Supplementary Note: Mutational analysis of a nanobody against a DAGKc domain-containing protein

An exposed phenylalanine on a target helix, set among leucine, isoleucine and alanine, gives this site its character: a greasy patch that a nanobody loop can cover, with charged residues close by. The target is a DAGKc domain-containing protein from fabids, and the binder is a single-domain antibody (VHH). The structures and the changes in binding alike were computed, not measured.

Target sequence: MEQPENPEQPIMADRVIVNGCVTELTLTSNGKLKFTERGQRSLTVEKEVLGFATEGSKIKIRAIVEGGGGGIFCVASSGALVRKDIVVESLSEDSLSLWSQKLRQYIDSLGRPKRLFVFLNPFGGRKSASKIFVDHVKPLFEDADIQITLQETQYQLHAKEVAKSLDLTKYDGIVCVSGDGILVEVG
Starting nanobody: EVQLVESGGGLVQPGGSLRLSCAASGFTSKLFIDSWVRQAPGKGLEWVSYIFSIIGLINYADSVKGRFTISRDNSKNTLYLQMNSLRAEDTASYYCARRDFLSPLTIVWGQGTLVTVSS

A model of the two together, with the target as the first chain:
Amino acid sequence: MEQPENPEQPIMADRVIVNGCVTELTLTSNGKLKFTERGQRSLTVEKEVLGFATEGSKIKIRAIVEGGGGGIFCVASSGALVRKDIVVESLSEDSLSLWSQKLRQYIDSLGRPKRLFVFLNPFGGRKSASKIFVDHVKPLFEDADIQITLQETQYQLHAKEVAKSLDLTKYDGIVCVSGDGILVEVG
Amino acid sequence: EVQLVESGGGLVQPGGSLRLSCAASGFTSKLFIDSWVRQAPGKGLEWVSYIFSIIGLINYADSVKGRFTISRDNSKNTLYLQMNSLRAEDTASYYCARRDFLSPLTIVWGQGTLVTVSS
């Protein structure tokens, strides 16, 4: 896809420390975070940023990026995805507040789900999808500020019965995880 | 516009192999789950396999374990299903599906590709 000739207009910029490197951190109008960390970096917030938190005087940005092949991955695939923290330091108190506000505003504008109901089958043998979901996938949803409500399933139709009784105004989606696979249930 | 497009189906003899592809376009998030689901003629949907985008959490239906392998090429945004030791009961239309967890939740389905296992 060819990008139109509109400059990526900065809406914020500060001189900061990102993961130990002095750089200018820029947020653009189309949602890119630009900085230098052993080379020029550009993160598309919509695609690569799960969320962030303020920790004292620092902003910790929680991201998923393509690894250069040195990451930990369980799948033989090109461009494996890895979880990466981007730590921003050396912001004044006023700048910290403003960056937090702008990042929150931008992420909130994306319309991301905030509450998921997840059905688990906890009895799927030694390599149960339920255990892997809880140990590995659930923390990623938490990194994306998605609140998870878990329900163990007891039989094949149990998820449908519970889903029919749910107050759908409380949830942005329903996900089924089982040893027989994930049936992507529609609310 | 988000889109999933399957390819690679066809006619194959029992014991043979096929590799299905599912090309994804228009998706923005890197937190998602991809699935293969099949529908035999006159039957309901049966999930086959899934893969989470990160961590490499993979699972298979018991009926295909050891014969089918799901994988992704993230640089090409393409999902694969390698099907070996095919049997007549694997005859079905095969669909890929994606649920993106960082977009307003919806399931996107491909149009399907037919696999026929027949002597």

Numbering is sequential along each chain. The phenylalanine is the target's F141. In the starting model it was touched by the binder's L31 (CDR1) and F101 (CDR3). K30 (CDR1) formed a salt bridge with the target's E48, CDR2 residues F52, I54, I55 and L57 covered a largely apolar helix and strand surface, and CDR3 reached towards V184. Each trial below was compared with the parent, the best-ranked design at that point.

1. Trial 1 combined F52→V (CDR2) + I107→R (CDR3), and was predicted to be strongly damaging; the parent was kept. F52 had rested on the target's V137 and I107 on its V184. The double mutant had no reliably modelled pose, so its new contacts are unknown. One inference is that arginine brought a charge to an apolar spot at V184, though the smaller V52 may have contributed.

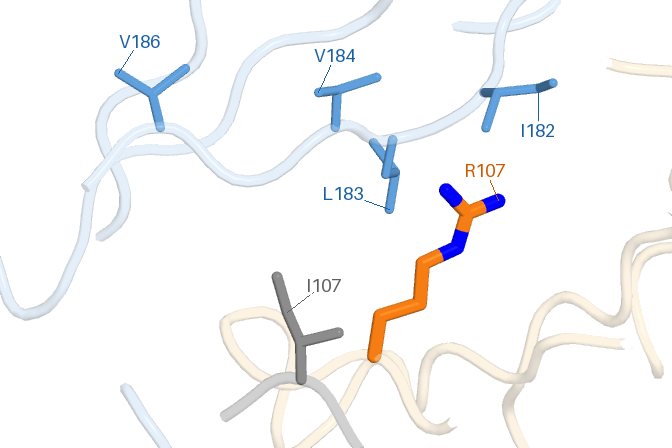
Close-up of I107→R, with the old side chain in gray, the new one in orange and target residues I182, L183, V184 and V186 in blue. Only one of the repeated predictions is pictured each time, with dashes for its possible hydrogen bonds; the discussion ignores those that don't recur across predictions.

2. Trial 2 introduced L31→F (CDR1) + P104→G (CDR3). The pair was predicted to be advantageous and became the new parent. L31 had touched only F141, whereas F31 lay against the target's L50, I64, L140, F141 and A144. Position 104 made only marginal contact before and after. W47 lost G181 and I55 lost V137. The larger aromatic ring probably covered more of the apolar patch, but the effect of glycine was not isolated.

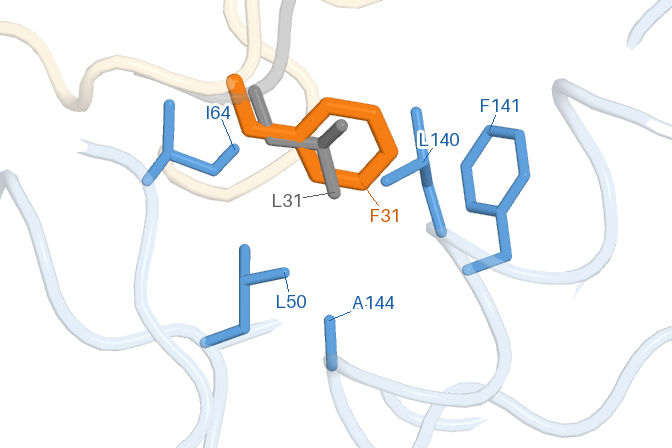
Close-up of L31→F with target residues L50, I64, L140, F141 and A144.

3. Trial 3 tested F31→I + L102→M (CDR3). It was a far poorer predicted binder, and the parent stood. In the parent, F31 covered the five-residue patch around F141, and L102 sat against the target's R112. The model could not place the mutant with confidence. Isoleucine is smaller and not aromatic, which may have left the patch less well covered; the share due to M102 is unknown.

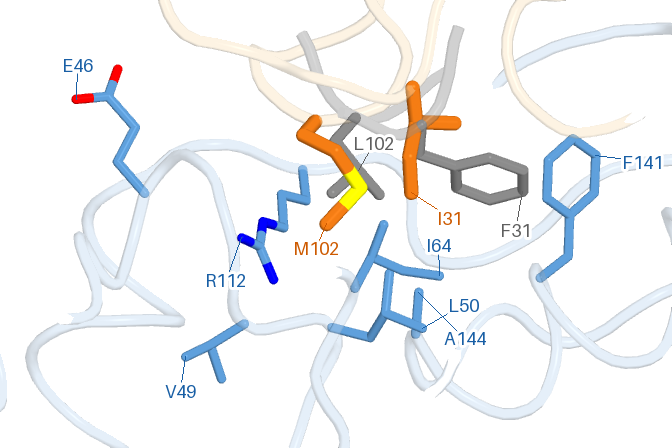
Close-up of F31→I and L102→M with target residues including L50, I64, R112 and F141.

4. Trial 4 paired F31→W with F101→I (CDR3), and predicted binding was much weaker, leaving the parent in place. Both phenylalanines had touched the target's F141. No trustworthy pose emerged for the mutant. Tryptophan is aromatic but bulkier, so it may not have fitted where phenylalanine did, while I101 removed a second aromatic ring; the trial cannot separate the two.

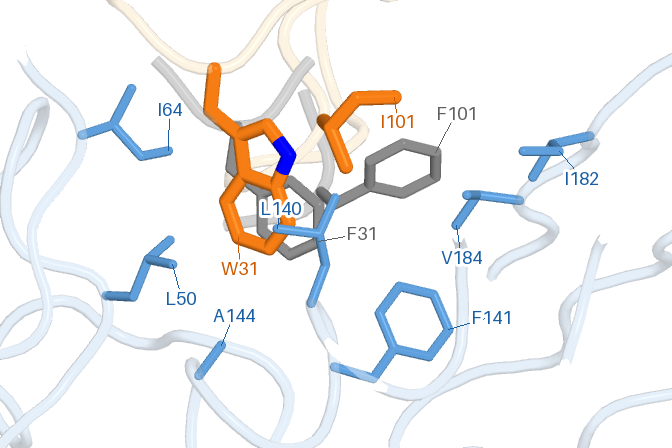
Close-up of F31→W and F101→I with target residues including L50, I64, L140 and F141.

5. Trial 5 joined N59→V (CDR2) + L102→N. This was predicted to bind far worse, so the parent was unchanged. The side chain of N59 had hydrogen-bonded to the backbone of the target's G179, and L102 had rested on R112. The mutant's position on the target was left unresolved. Valine's side chain cannot form a hydrogen bond, a plausible cost, although L102→N changed at the same time.

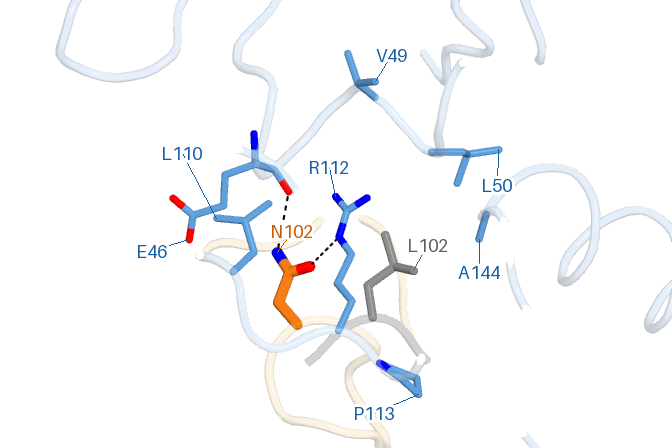
Close-up of L102→N with target residues including L50, R112 and P113.

6. Trial 6 made two CDR2 mutations, F52→Y + I54→L, and the prediction was strongly damaging; neither was carried forward. F52 had touched V137, while I54 had spanned the target's I64, L81, V82, R83 and L140. With no confident placement of the mutant, the contacts cannot explain the result. Tyrosine does add a polar hydroxyl to a side chain that had faced an apolar residue.

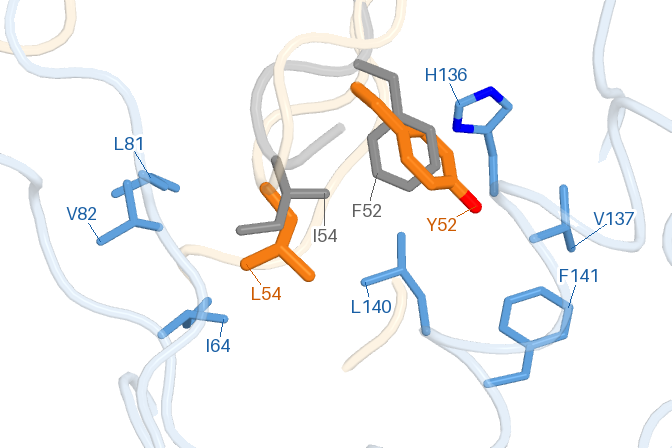
Close-up of F52→Y and I54→L with target residues including I64, L81, V137 and L140.

7. Trial 7 brought in F31→H + L102→I. Predicted binding was far weaker, and the parent remained. F31 had covered L50, I64, L140, F141 and A144, and L102 had sat on R112. Again the complex was not modelled dependably. Histidine is more polar than phenylalanine and probably suited this apolar patch less, with the contribution of I102 unresolved.

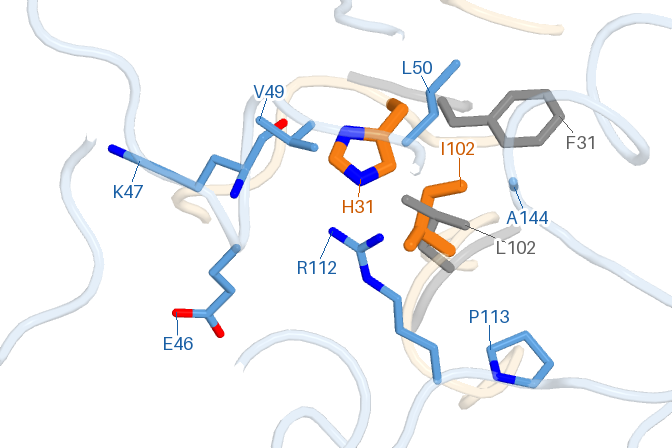
Close-up of F31→H and L102→I with target residues including K47, L50, R112 and A144.

8. Trial 8 set F31→V beside I55→L (CDR2), a far poorer predicted binder that did not replace the parent. Here a pose was obtained, though shifted. V31 kept only I64 of the five patch residues. L55 exchanged its contact with H136 for a backbone-to-backbone hydrogen bond with L81. F27 and S29 left K47, while F101 gained L140. The short valine side chain probably covered too little of the patch.

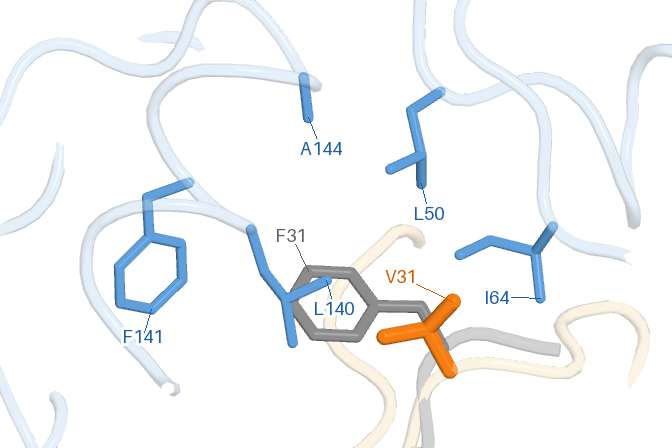
Close-up of F31→V with target residues L50, I64, L140, F141 and A144.

9. Trial 9 combined K30→N (CDR1) + I107→Y (CDR3). It was predicted to bind better and became the parent. K30 had formed a salt bridge with the target's E66; N30 gave that up, kept the backbone-to-backbone hydrogen bond with K47, and added a side-chain hydrogen bond to the backbone of I64. I107 had held no steady contact, whereas Y107 touched L183 and hydrogen-bonded to its backbone. Replacing lysine with a neutral polar residue beside the positive K47 may have helped, as may the tyrosine.

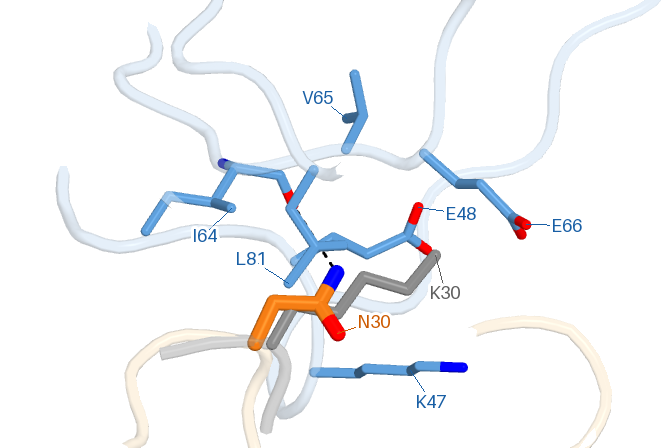
Close-up of K30→N with target residues K47, E48, I64, V65, E66 and L81.

10. Trial 10 introduced F31→M + I54→V, which was predicted to be tolerated, with no clear change; the parent was retained. M31 held the same patch, including A144. V54 kept I64 and V82 but lost L81, R83 and L140. F27 gained E46 and K47, and F52 moved from V137 to L140. Methionine is long and apolar, which may be why it could stand in for phenylalanine here.

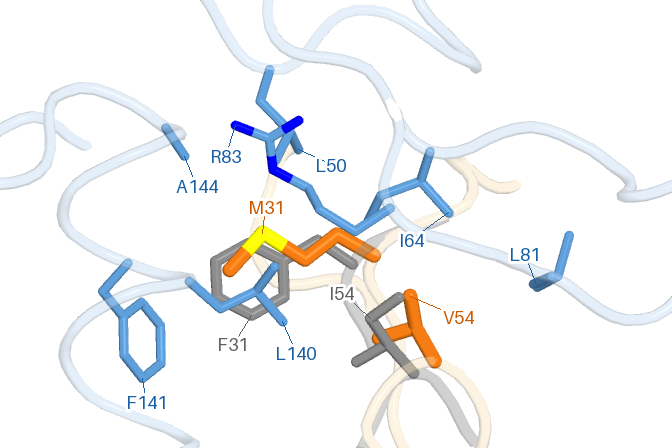
Close-up of F31→M and I54→V with target residues including L50, I64, L140 and F141.

11. Trial 11 placed S35→Y (CDR1) with I55→M (CDR2). Predicted binding was about equal to the parent's, so the parent stayed. S35 had made no steady contact; Y35 hydrogen-bonded through its side chain to the backbone of I182. M55 stayed on H136, as I55 had. F27 gained E46 and K47, but F32 lost L81 and R99 lost its hydrogen bond to I174. These gains and losses may simply have offset one another.

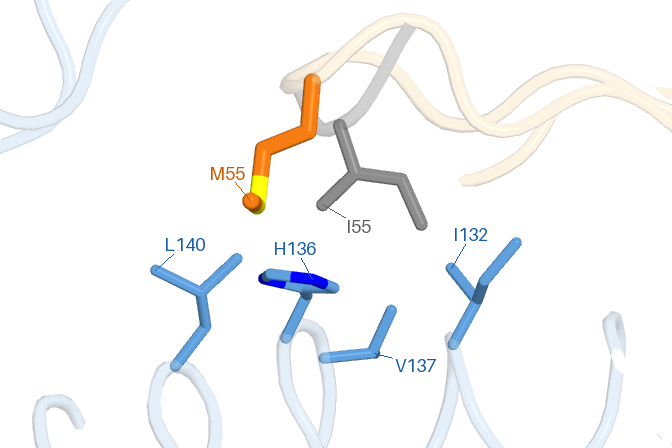
Close-up of I55→M with target residues I132, H136, V137 and L140.

12. Trial 12 tried I54→V + R99→L (CDR3), and the pair was predicted to be tolerated without being adopted. V54 kept I64, L81, V82 and R83, losing only L140. R99 had hydrogen-bonded to the backbone of I174; L99 rested on V184 instead. Y107 gained a hydrogen bond to the backbone of I182. Apolar leucine against apolar valine plausibly made up for the lost polar contact.

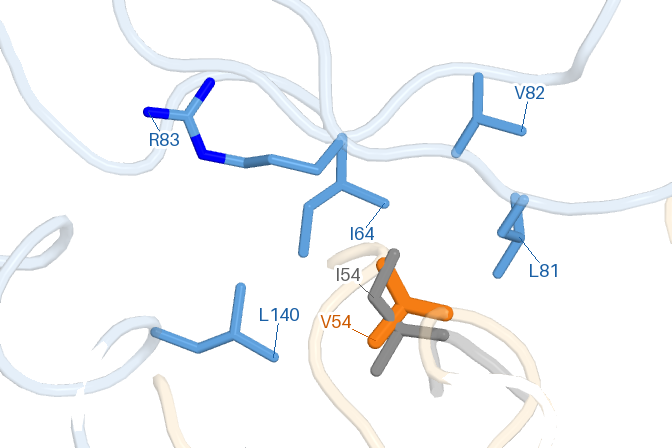
Close-up of I54→V with target residues I64, L81, V82, R83 and L140.

13. Trial 13 tested F52→A + R99→Y. The mutant was a poorer predicted binder, by a plain margin, and was set aside. F52 had covered V137 and I182, while A52 held no steady contact. Y99 lost the hydrogen bond to I174 and met V184, and F32 came away from L81. Alanine was probably too small to reach what phenylalanine had covered, though R99→Y may share the blame.

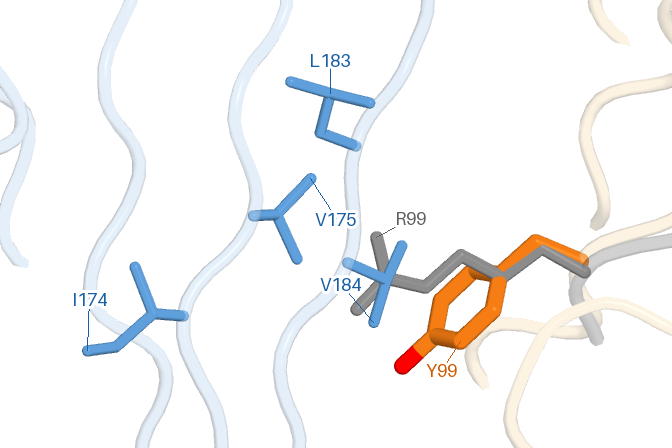
Close-up of R99→Y with target residues I174, V175, L183 and V184.

14. Trial 14 combined T28→S (CDR1) + L105→G (CDR3), was predicted to be advantageous, and gave the next parent. The contacts do not readily explain this. Position 28 only brushed K47 before and after, and G105 lost L105's contacts with P113, L116 and D172. The pose shifted: F27 gained E46 and K47, while Y50 left G181 and R99 lost its bond to I174. Glycine's flexibility may have eased that shift, but this is uncertain.

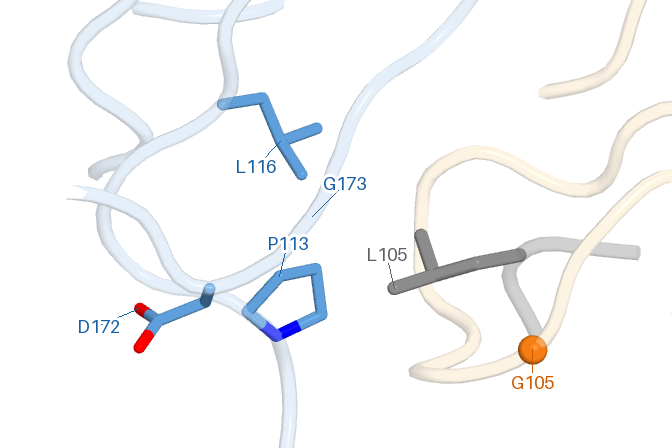
Close-up of L105→G with target residues P113, L116, D172 and G173.

15. Trial 15 put aspartate at two positions, N30→D + Y107→D, and was predicted to be strongly damaging; the parent was kept. D30 preserved the contacts of N30 but lay close to the like-charged E48. Y107 had hydrogen-bonded through its side chain to the backbone of C176 and through its own backbone to E185; D107 kept only a marginal contact with V184. Adding negative charge near the acidic E48 and E185 is the likely problem.

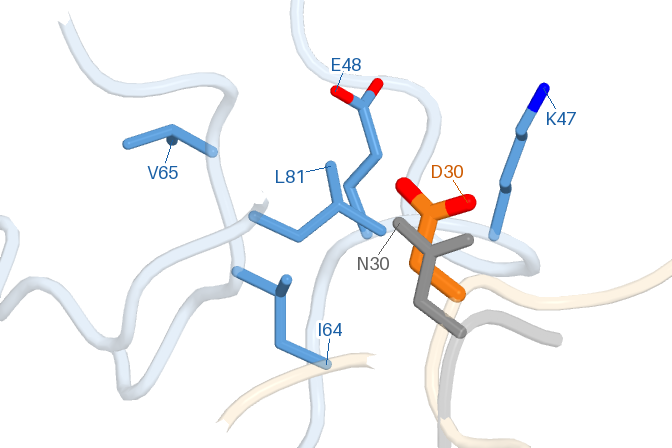
Close-up of N30→D with target residues K47, E48, I64, V65 and L81.

16. Trial 16 joined S53→Y (CDR2) + R99→W. Predicted binding was far weaker, and the parent held. R99 had formed a salt bridge with E185. W99 instead covered F141, V175, I182 and V184, and Y53 settled on L81. The pose moved, with F31 now meeting K47, E48 and V49, and F27 and S29 leaving K47. Losing the positive charge opposite E185 may have cost more than the apolar contacts returned.

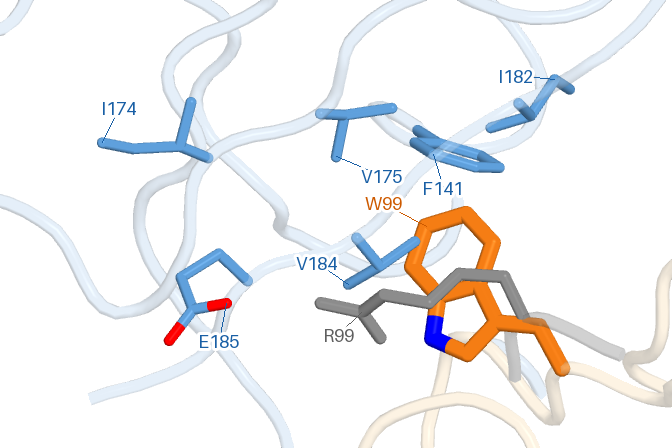
Close-up of R99→W with target residues including F141, V175, V184 and E185.

17. Trial 17 made F27→M (CDR1) + Y107→F. It was predicted to be tolerated, roughly level with the parent, which was not replaced. M27 kept E46 and K47. F107 lost the hydrogen bonds to C176 and E185 and rested on V184, while Y50 gained G181 and I182 and F101 lost V175. Phenylalanine keeps the aromatic ring, so the hydroxyl of Y107 may matter less than its bonds suggest.

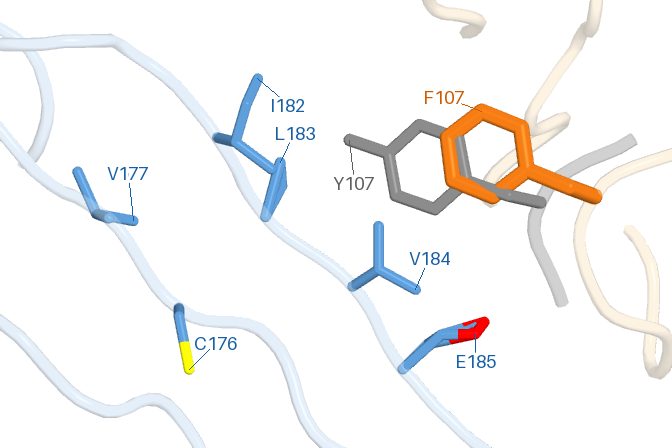
Close-up of Y107→F with target residues including C176, L183, V184 and E185.

The best design overall was the parent from trial 14. It carries T28→S, K30→N, L31→F, P104→G, L105→G and I107→Y, and is predicted to bind far better than the starting nanobody.

Final design: EVQLVESGGGLVQPGGSLRLSCAASGFSSNFFIDSWVRQAPGKGLEWVSYIFSIIGLINYADSVKGRFTISRDNSKNTLYLQMNSLRAEDTASYYCARRDFLSGGTYVWGQGTLVTVSS

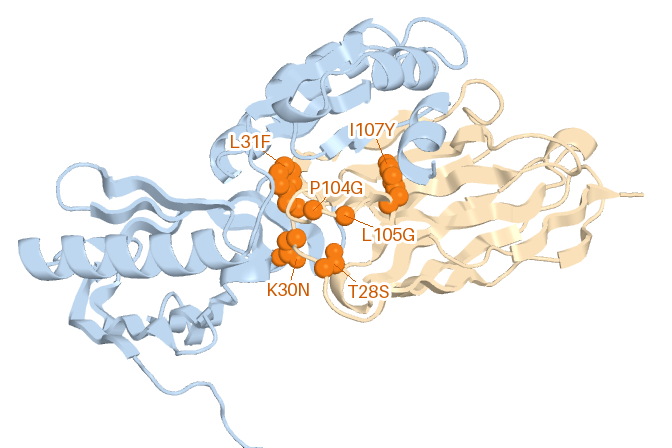
The whole final complex, with the target in pale blue, the binder in pale orange and the side chains that differ from the start as orange spheres.

The predictions favor a binder that covers the apolar patch of L50, I64, L140, F141 and A144 from CDR1. Position 31 carries much of this: phenylalanine did best and methionine was tolerated, whereas isoleucine, valine, histidine and tryptophan all coincided with large predicted losses, each alongside a second mutation. CDR2 should stay apolar. Phenylalanine at 52 was never replaced without a predicted loss, and valine at 54 was tolerated twice.

Charge needs care at the edges. Asparagine at 30 suits the K47 and I64 edge, while aspartate there, near E48, is best avoided. At 107, near V184 and E185, an aromatic residue is favored, and arginine and aspartate both accompanied large losses. Arginine at 99 can pair with E185; leucine was tolerated there before that salt bridge appeared in the parent, but tyrosine and tryptophan came with losses. Leucine at 102, beside R112, is best left alone, since all three replacements coincided with large losses, though never in isolation. The glycines at 104 and 105 came with gains, but their own contributions remain unknown.